# Nanobody replacements against a DUF2325 domain

The target is a DUF2325 domain-containing protein from Marispirochaeta.

Target sequence: MKIVIAGGIKSMERQYKELSRQHGAKCTLFNRNVPDLAKRIRNANAVIVFTNEVSHKMASNCSKTCKKYSICIRRLSSSSMCKLEQALTEIVSNQKSA

Starting nanobody, numbered sequentially along the chain: QVQLVESGGGLVQTGDSLRLSCAASGRTSSLRAVGWFRQAPGKERELVAAIHLRFDITYYADFAKGRFTISRDNAKNMLYLRMSSLKPEDTAVYYCAALARIGPIILEEQYDYWGQGTQVTVSS

This is the structural model for those sequences.
């Protein structure tokens, strides 16, 4: 399962990746609104946006791209590991079908 | 460690309701999630429902949505599965299970502790 994380603290990237791996996910971290972002989102199963750590333009790009390609998006006001764990648990639980 | 004991199974008719109970004892403070699994004769065991104890995130298999409700009583260390509108295809041994590690709550291999199961039989 592939996850795009928009925002976050760069020095925490290893921790984000390890927590994602523990949930069966590979994450790619973006801290800027780059041209390749939409392509990465299109190929992802979910997007997590740390809303306090991205520009309004970057957040809007994530939202529009996720809507266009029917990609799951979660918006978090905090980049804490607890909030990320909760989001990962929700995403993985919603991705499984019986 | 952690012991799980199911109760409440039995023989019921199509359309009936039934509540399964699971009593947890031992080092229950380490638990992160609990769930119900079932195994019908000749089939692999499958997840029915799960709940994350910290985040209150619930999961229901498609066959359970709208008919089954997972719930818990933390003060009593009890886990429940309320099953309604029961069908013959719900006939199975139902297992209570608990998970004590970080990870997804929907994967059977993450569950460390298991009860012995309780039989539910739904007649036509």
């Amino acid at each position: 399962m592939k996850i795009v994380i928009a925002g976050g603290i760069k020095s925490m990237e290893r921790q984000y990746k390890e927590l994602s791996r523990q949930h069966g996910a590979k994450c790619t971290l973006f801290n800027r609104n780059v041209p390749d972002l939409a392509k990465r989102i299109r190929n992802a199963n979910a997007v997590i946006v740390f809303t306090n750590e991205v520009s309004h333009k970057m957040a809007s790009n994530c939202s529009k791209t996720c809507k266009k390609y029917s990609i799951c998006i979660r918006r978090l006001s905090s980049s804490s590991m607890c909030k990320l764990e909760q989001a990962l648990t929700e995403i993985v639980s919603n991705q499984k079908s019986a | 460690q952690v012991q799980l004991v199911e109760s409440g199974g039995g023989l019921v008719q199509t359309g009936d309701s039934l509540r399964l109970s699971c009593a947890a004892s031992g080092r229950t403070s380490s638990l992160r999630a609990v769930g119900w699994f079932r195994q019908a004769p000749g089939k692999e065991r499958e997840l029915v429902a799960a709940i994350h104890l910290r985040f209150d995130i619930t999961y229901y298999a498609d066959f359970a949505k709208g008919r089954f409700t997972i719930s818990r009583d933390n003060a009593k260390n009890m886990l429940y599965l309320r099953m309604s509108s029961l069908k013959p295809e719900d006939t199975a041994v139902y297992y209570c299970a608990a998970l004590a590690r970080i990870g997804p709550i929907i994967l059977e291999e993450q569950y460390d502790y298991w009860g012995q199961g309780t039989q539910v039989t739904v007649s036509s």

Every structure and binding outcome here comes from prediction, and none from measurement.

## Mutant 1: R32N+I57L+Y59R

The binder is altered by R32N+I57L+Y59R, and its predicted grip on the target is greatly loosened. In the starting binder, R32 of CDR1 forms a salt bridge with target E85. In CDR2, I57 rests on target Q86, T89 and E90, and Y59 on target K96. The mutant cannot be placed reliably, and no single replacement can be blamed. The starting design remains the running best.

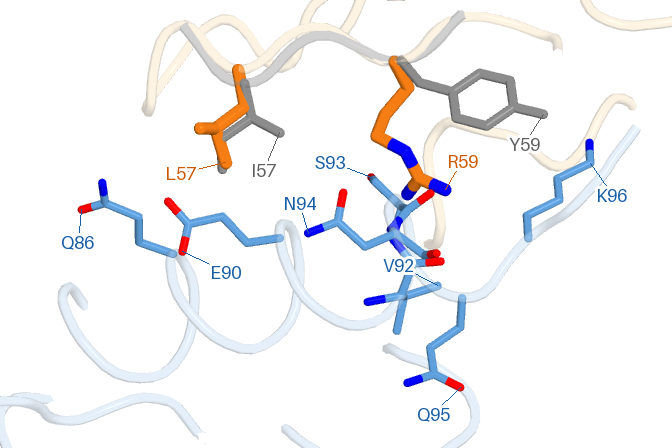
I57L+Y59R is laid onto the earlier pose near target Q86, E90 and K96, with old side chains gray, new ones orange and target residues blue. Here and below, any dashes link polar atoms that lie close in one sampled model; the discussion ignores those that don't recur across predictions.

## Mutant 2: L31I+L99E+I102P

With L31I+L99E+I102P, the binder is predicted to hold the target far less firmly. Of the original residues, only I102 in CDR3 has a steady contact, with target Q22. No dependable pose emerges. Proline's restricted backbone or the new charge could disturb CDR3, but their effects are not separated.

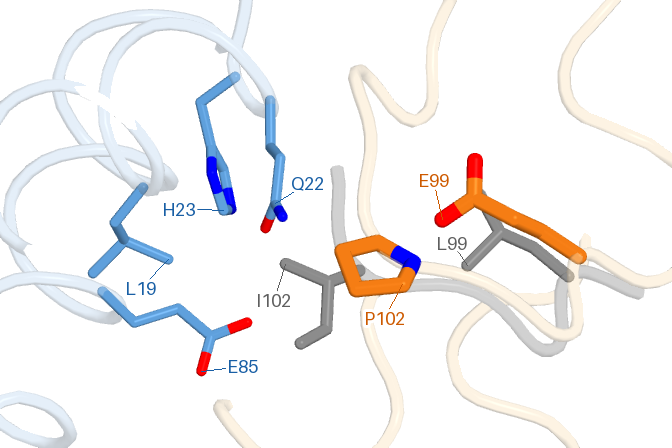
I102P+L99E is shown with target L19, Q22, H23 and E85.

## Mutant 3: I102L

Once I102L is made, the modelled interaction is severely undermined. Leucine keeps the size and hydrophobicity of the isoleucine lying against target Q22, moving only a branch, yet the binder's placement becomes uncertain. That contact does not explain so large a loss.

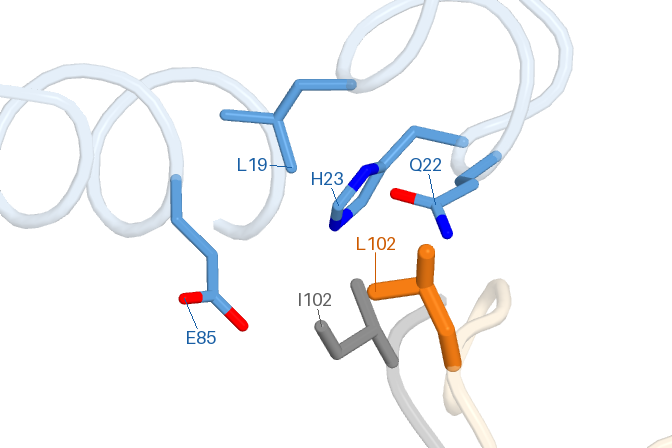
I102L is overlaid on the earlier pose beside target L19, Q22, H23 and E85.

## Mutant 4: R54G

The replacement R54G sharply loosens the binder's computed grip. R54 in CDR2 only grazes target C82, but the glycine mutant has no reliable pose. Losing the side chain and freeing the backbone may unsettle the loop, whose next residue, F55, lies against target C82, E85 and Q86.

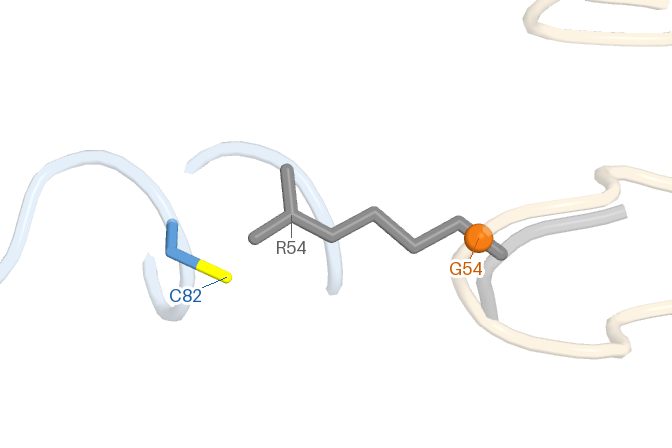
R54G is shown next to target C82.

## Mutant 5: L31I

With L31I, the binder is expected to hold the target more firmly, and this mutant becomes the running best. Neither side chain at this CDR1 position touches the target steadily, so the contacts leave the gain unexplained. The result suggests that mutant 2 suffered from one or both of its CDR3 replacements.

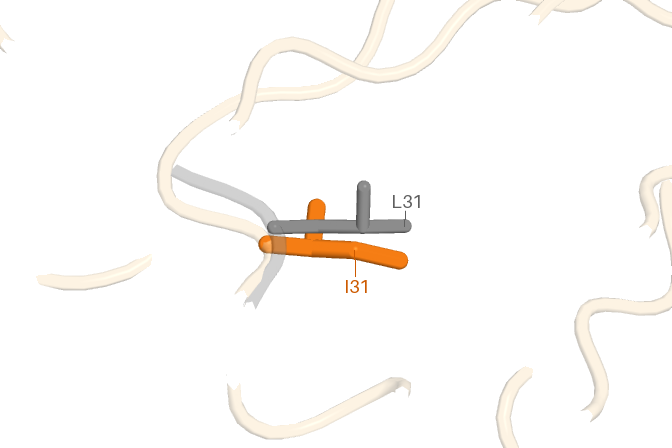
L31I is shown with no target residue close enough to draw.

## Mutant 6: I102F

Once I102F is made, the predicted interaction is much weaker, and the running best keeps I102. An aromatic ring replaces the branched chain beside target Q22, and no convincing complex results. The ring may be hard to accommodate with CDR3 in its present arrangement.

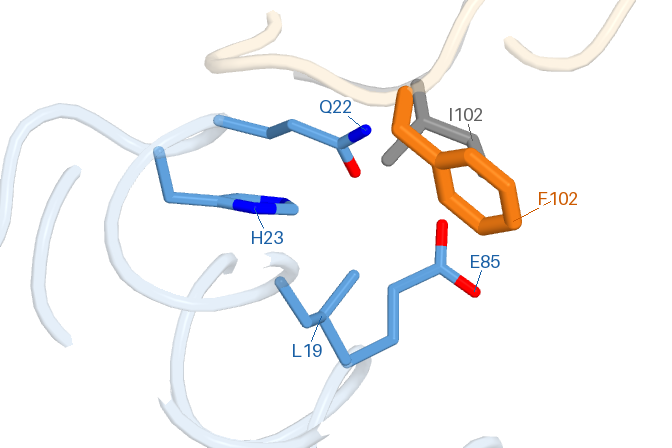
I102F appears with target L19, Q22, H23 and E85.

## Mutant 7: P104E

The binder is altered by P104E, which greatly loosens its modelled grip. P104 in CDR3 sits against target H23, whereas the glutamate mutant finds no settled position. A longer, charged side chain may fit poorly this close to the target helix.

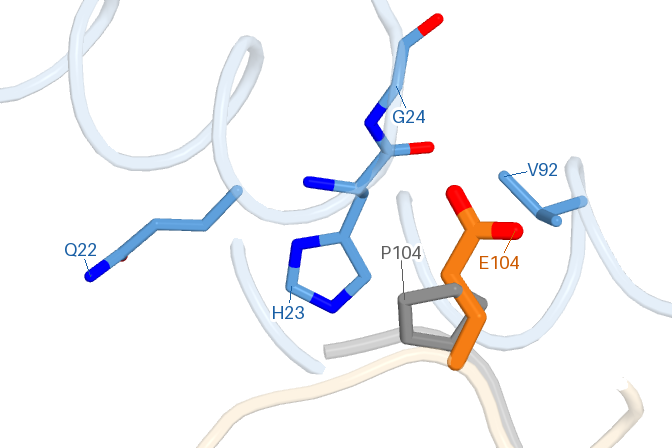
P104E is laid onto the earlier pose near target Q22, H23, G24 and V92.

## Mutant 8: Y59N

With Y59N, the binder is predicted to hold the target less firmly, so Y59 stays. The tyrosine lies along target K96 and S97. Asparagine instead meets target S93 and hydrogen bonds to its backbone, while binder P104 gains contact with target V92. These additions apparently do not repay the loss of the broad aromatic surface.

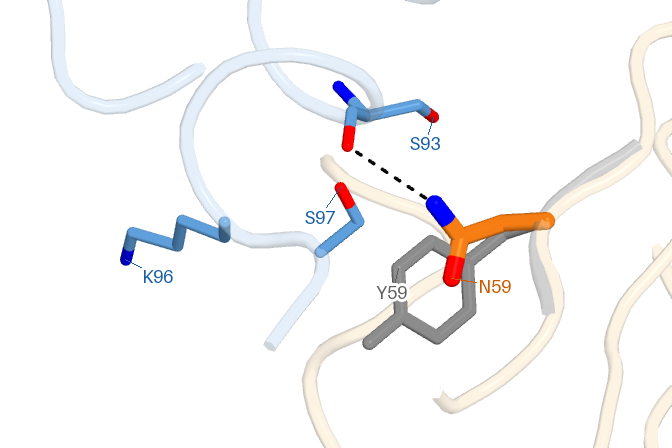
Y59N is shown with target S93, K96 and S97.

## Mutant 9: I57K

Once I57K is made, the computed interaction is badly undermined. In the running best, I57 rests against target T89 and E90. Lysine could in principle pair with that glutamate, but the mutant has no trustworthy pose. Compact hydrophobic packing seems to matter more here than complementary charge.

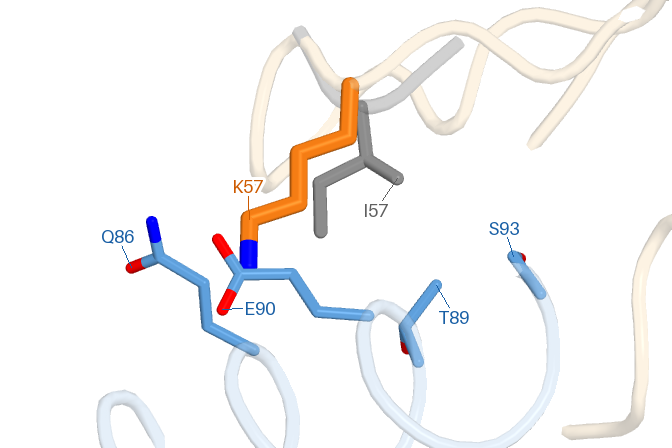
I57K is overlaid on the earlier pose beside target Q86, T89, E90 and S93.

## Mutant 10: F55L+Y59R+I106F

The binder takes F55L+Y59R+I106F, and its predicted grip becomes far looser. Beforehand, F55 covers target C82, E85 and Q86, and Y59 meets target K96 and S97. I106 in CDR3 contacts target V92, S93 and K96, with a hydrogen bond from its backbone to that lysine. Several packing surfaces change together, so the loss of a reliable pose cannot be assigned to any one.

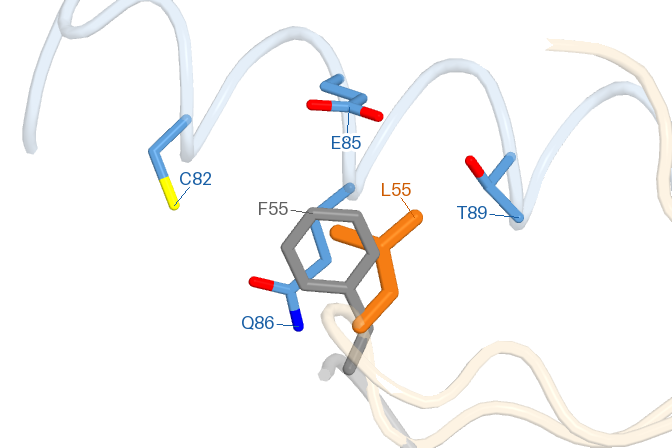
F55L is laid onto the earlier pose near target C82, E85, Q86 and T89.

## Mutant 11: I57R

With I57R, the modelled binder holds the target far less firmly. The isoleucine's fit against target T89 and E90 again gives way to an uncertain placement. Arginine and lysine fare alike, supporting the inference that a long, positive side chain does not suit this spot. The running best still carries only L31I.

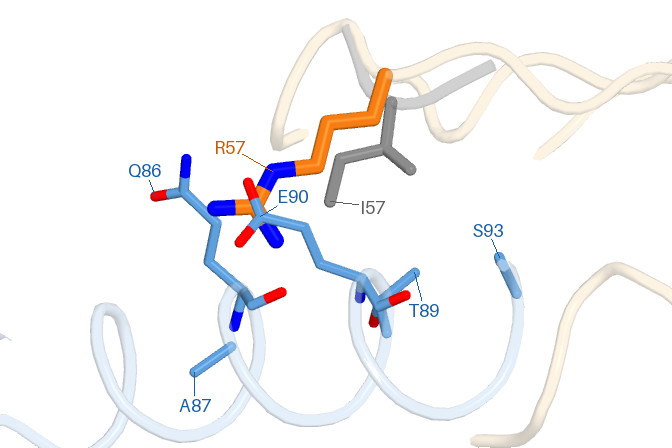
I57R is overlaid on the earlier pose beside target Q86, T89, E90 and S93.

## Mutant 12: P104S

Once P104S is made, the predicted interaction is strengthened, giving a new running best. Proline rests on target H23, while serine fits against both Q22 and H23 and hydrogen bonds to the Q22 backbone. A small hydroxyl-bearing side chain plausibly suits this close approach.

The pose also shifts. Binder H52 now contacts and hydrogen bonds to target E85, and binder I57 reaches target Q95. Binder Y59, I102 and I106 lose their packing against target K96, Q22 and S93, respectively. The gain may therefore reflect the whole rearrangement.

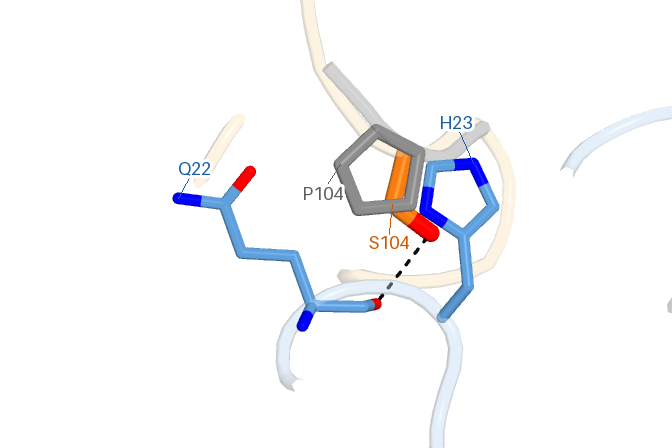
P104S is shown with target Q22 and H23, the old binder laid onto the new pose.

## Mutant 13: T58H+I102F+Q110L

The binder is altered by T58H+I102F+Q110L. Its computed grip is tightened, and all three replacements enter the running best. I102 contacts target C82 and E85, whereas F102 spans target L19, M81 and E85, bringing its ring against hydrophobic side chains. H58 gives up threonine's backbone hydrogen bonds to target S93 and Q95 and merely brushes S93. L110 loses glutamine's hydrogen bond to target Q22 and hardly reaches it.

Elsewhere, binder S104 adds hydrogen bonds to target Q22 and H23, and binder H52 gains target T89, while binder F55 and I57 lose target E85 and S97, respectively. No replacement can be credited alone. Since I102F fares badly in mutant 6, its effect appears to depend on context, perhaps the shifted pose or its companion replacements.

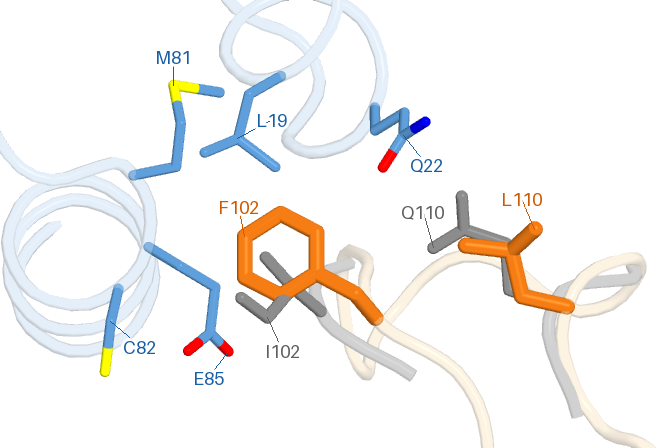
I102F+Q110L is shown with target L19, Q22, M81, C82 and E85.

## Mutant 14: R32Y

With R32Y, the binder is predicted to hold the target about as firmly, and the running best keeps R32. Tyrosine exchanges the salt bridge to target E85 for a hydrogen bond and packing with the same residue, and binder F102 gains target C82. A neutral hydrogen-bond donor seems able to stand in for the charge.

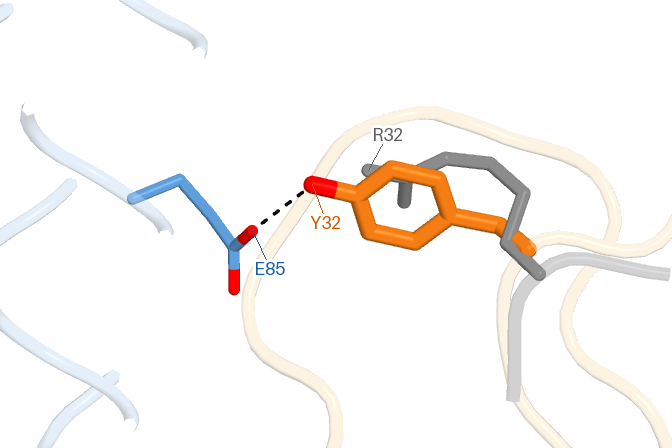
R32Y is shown beside target E85.

## Mutant 15: H52N+H58T+S104P

Once H52N+H58T+S104P is made, the modelled interaction is severely undermined. H52 hydrogen bonds to target E85 and lies against E85 and T89, while H58 only skims target S93. Proline at 104 has neither the hydroxyl nor the backbone NH of the serine that bonds to target Q22 and H23. Disrupted polar contacts could explain why no dependable pose remains, though the individual effects are unresolved.

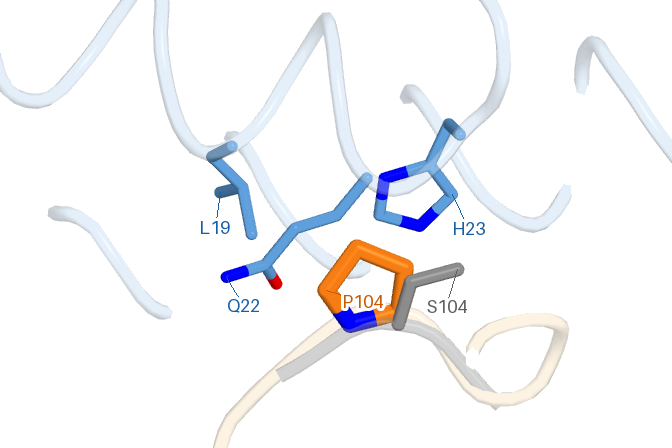
S104P is laid onto the earlier pose near target L19, Q22 and H23.

## Mutant 16: G103S

The replacement G103S loosens the binder's predicted grip and is not kept. G103 in CDR3 lightly touches target L19, Q22 and E85, and serine grazes only the latter two. Binder F102 and L110 gain packing against target C82 and Q22, respectively, but S104 loses its hydrogen bond to target H23 and I106 leaves target V92. Glycine may permit a loop shape that positions these neighbours better.

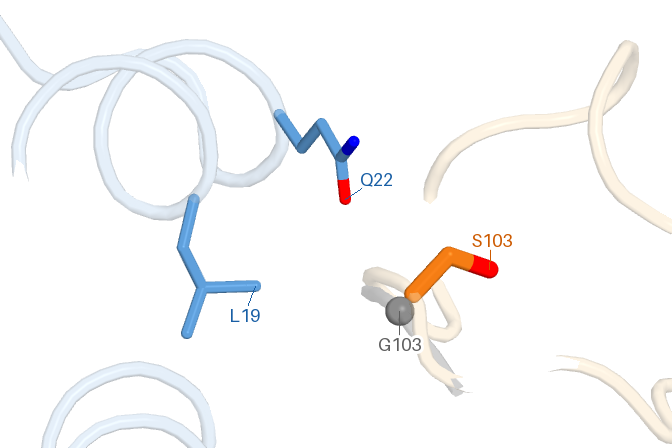
G103S appears with target L19 and Q22.

## Mutant 17: I57P+Y59F+L107G

With I57P+Y59F+L107G, the binder is expected to hold the target far less firmly. I57 normally meets target T89 and E90, Y59 meets target V92, and L107 meets target Q22. The mutant's placement is unresolved. Proline could distort CDR2 and glycine removes a CDR3 packing surface, but neither effect is isolated from the loss of tyrosine's hydroxyl.

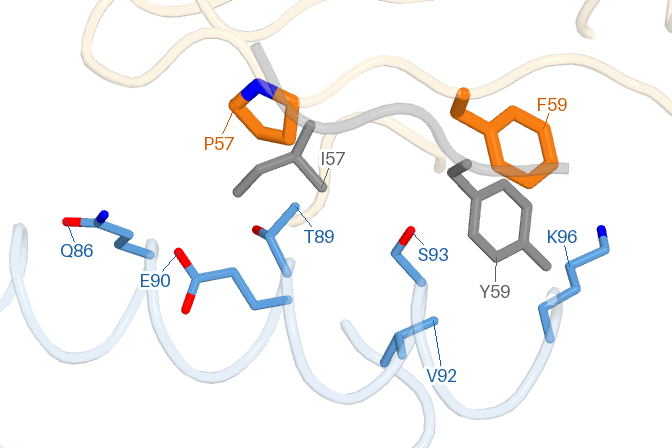
I57P+Y59F is shown near target T89, E90, V92 and S93.

## Mutant 18: S104L

Once S104L is made, the computed interaction is much weaker. Leucine cannot reproduce serine's side-chain hydrogen bonds to target Q22 and H23, and no reliable complex emerges. Together with the glutamate result, this suggests that the position has little room for longer side chains, charged or hydrophobic.

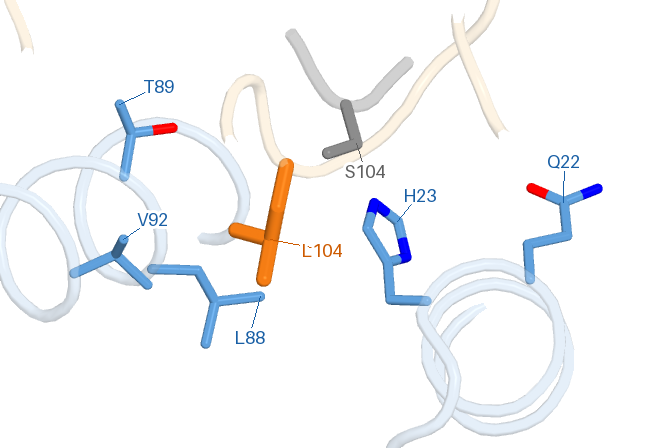
S104L is shown with target Q22, H23, L88, T89 and V92.

## Mutant 19: I57K+Y59A+S104Q

The binder is altered by I57K+Y59A+S104Q, and its predicted grip is greatly loosened. Lysine replaces the isoleucine against target T89 and E90, alanine removes the ring against target V92, and glutamine lengthens the side chain facing target Q22 and H23. Any of these could contribute to the uncertain pose, although I57K is already damaging alone in mutant 9. The running best is unchanged.

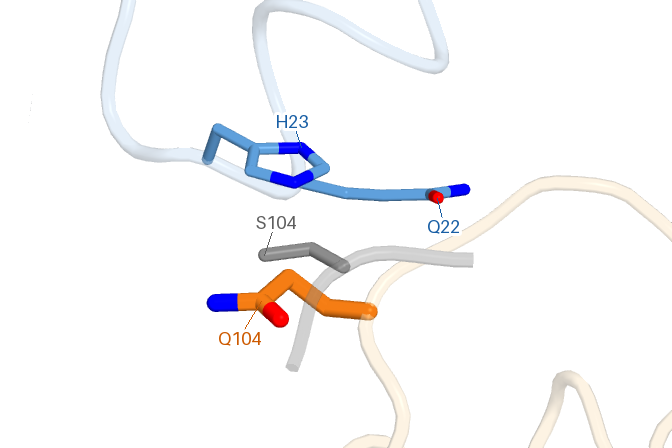
S104Q is shown beside target Q22 and H23.

## What the target wants from a binder

The overall best is mutant 13, carrying L31I+T58H+I102F+P104S+Q110L. It is predicted to bind far better than the starting design, with a confidently modelled interface.

Final sequence: QVQLVESGGGLVQTGDSLRLSCAASGRTSSIRAVGWFRQAPGKERELVAAIHLRFDIHYYADFAKGRFTISRDNAKNMLYLRMSSLKPEDTAVYYCAALARFGSIILEELYDYWGQGTQVTVSS

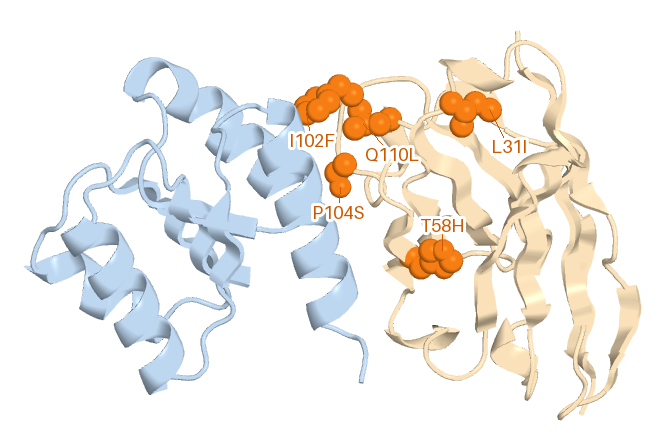
The final complex shows the target in pale blue and the binder in pale orange, with side chains that differ from the start as orange spheres.

In CDR3, the predictions favor a small hydrogen-bonding serine at 104 against target Q22 and H23, preceded by glycine at 103. In that setting, aromatic F102 fits against target L19, M81 and E85. Aliphatic side chains complete this surface: I105 on target T89, I106 on target H23 and V92, and L107 on target Q22.

In CDR1 and CDR2, they favor polar partners for target E85, supplied by H52 and by arginine or tyrosine at 32. Isoleucine is preferred at 57, against target T89 and E90, and at 31, without steady contact. The rings of F55 and Y59 are retained, the first on target C82 and Q86 and the second on target V92.

The predictions disfavor long positive side chains at binder position 57, glutamate or leucine at 104, glycine at 54, asparagine at 59 and serine at 103. They also disfavor leucine or phenylalanine at 102 as lone replacements while proline occupies 104, so those positions are best judged together.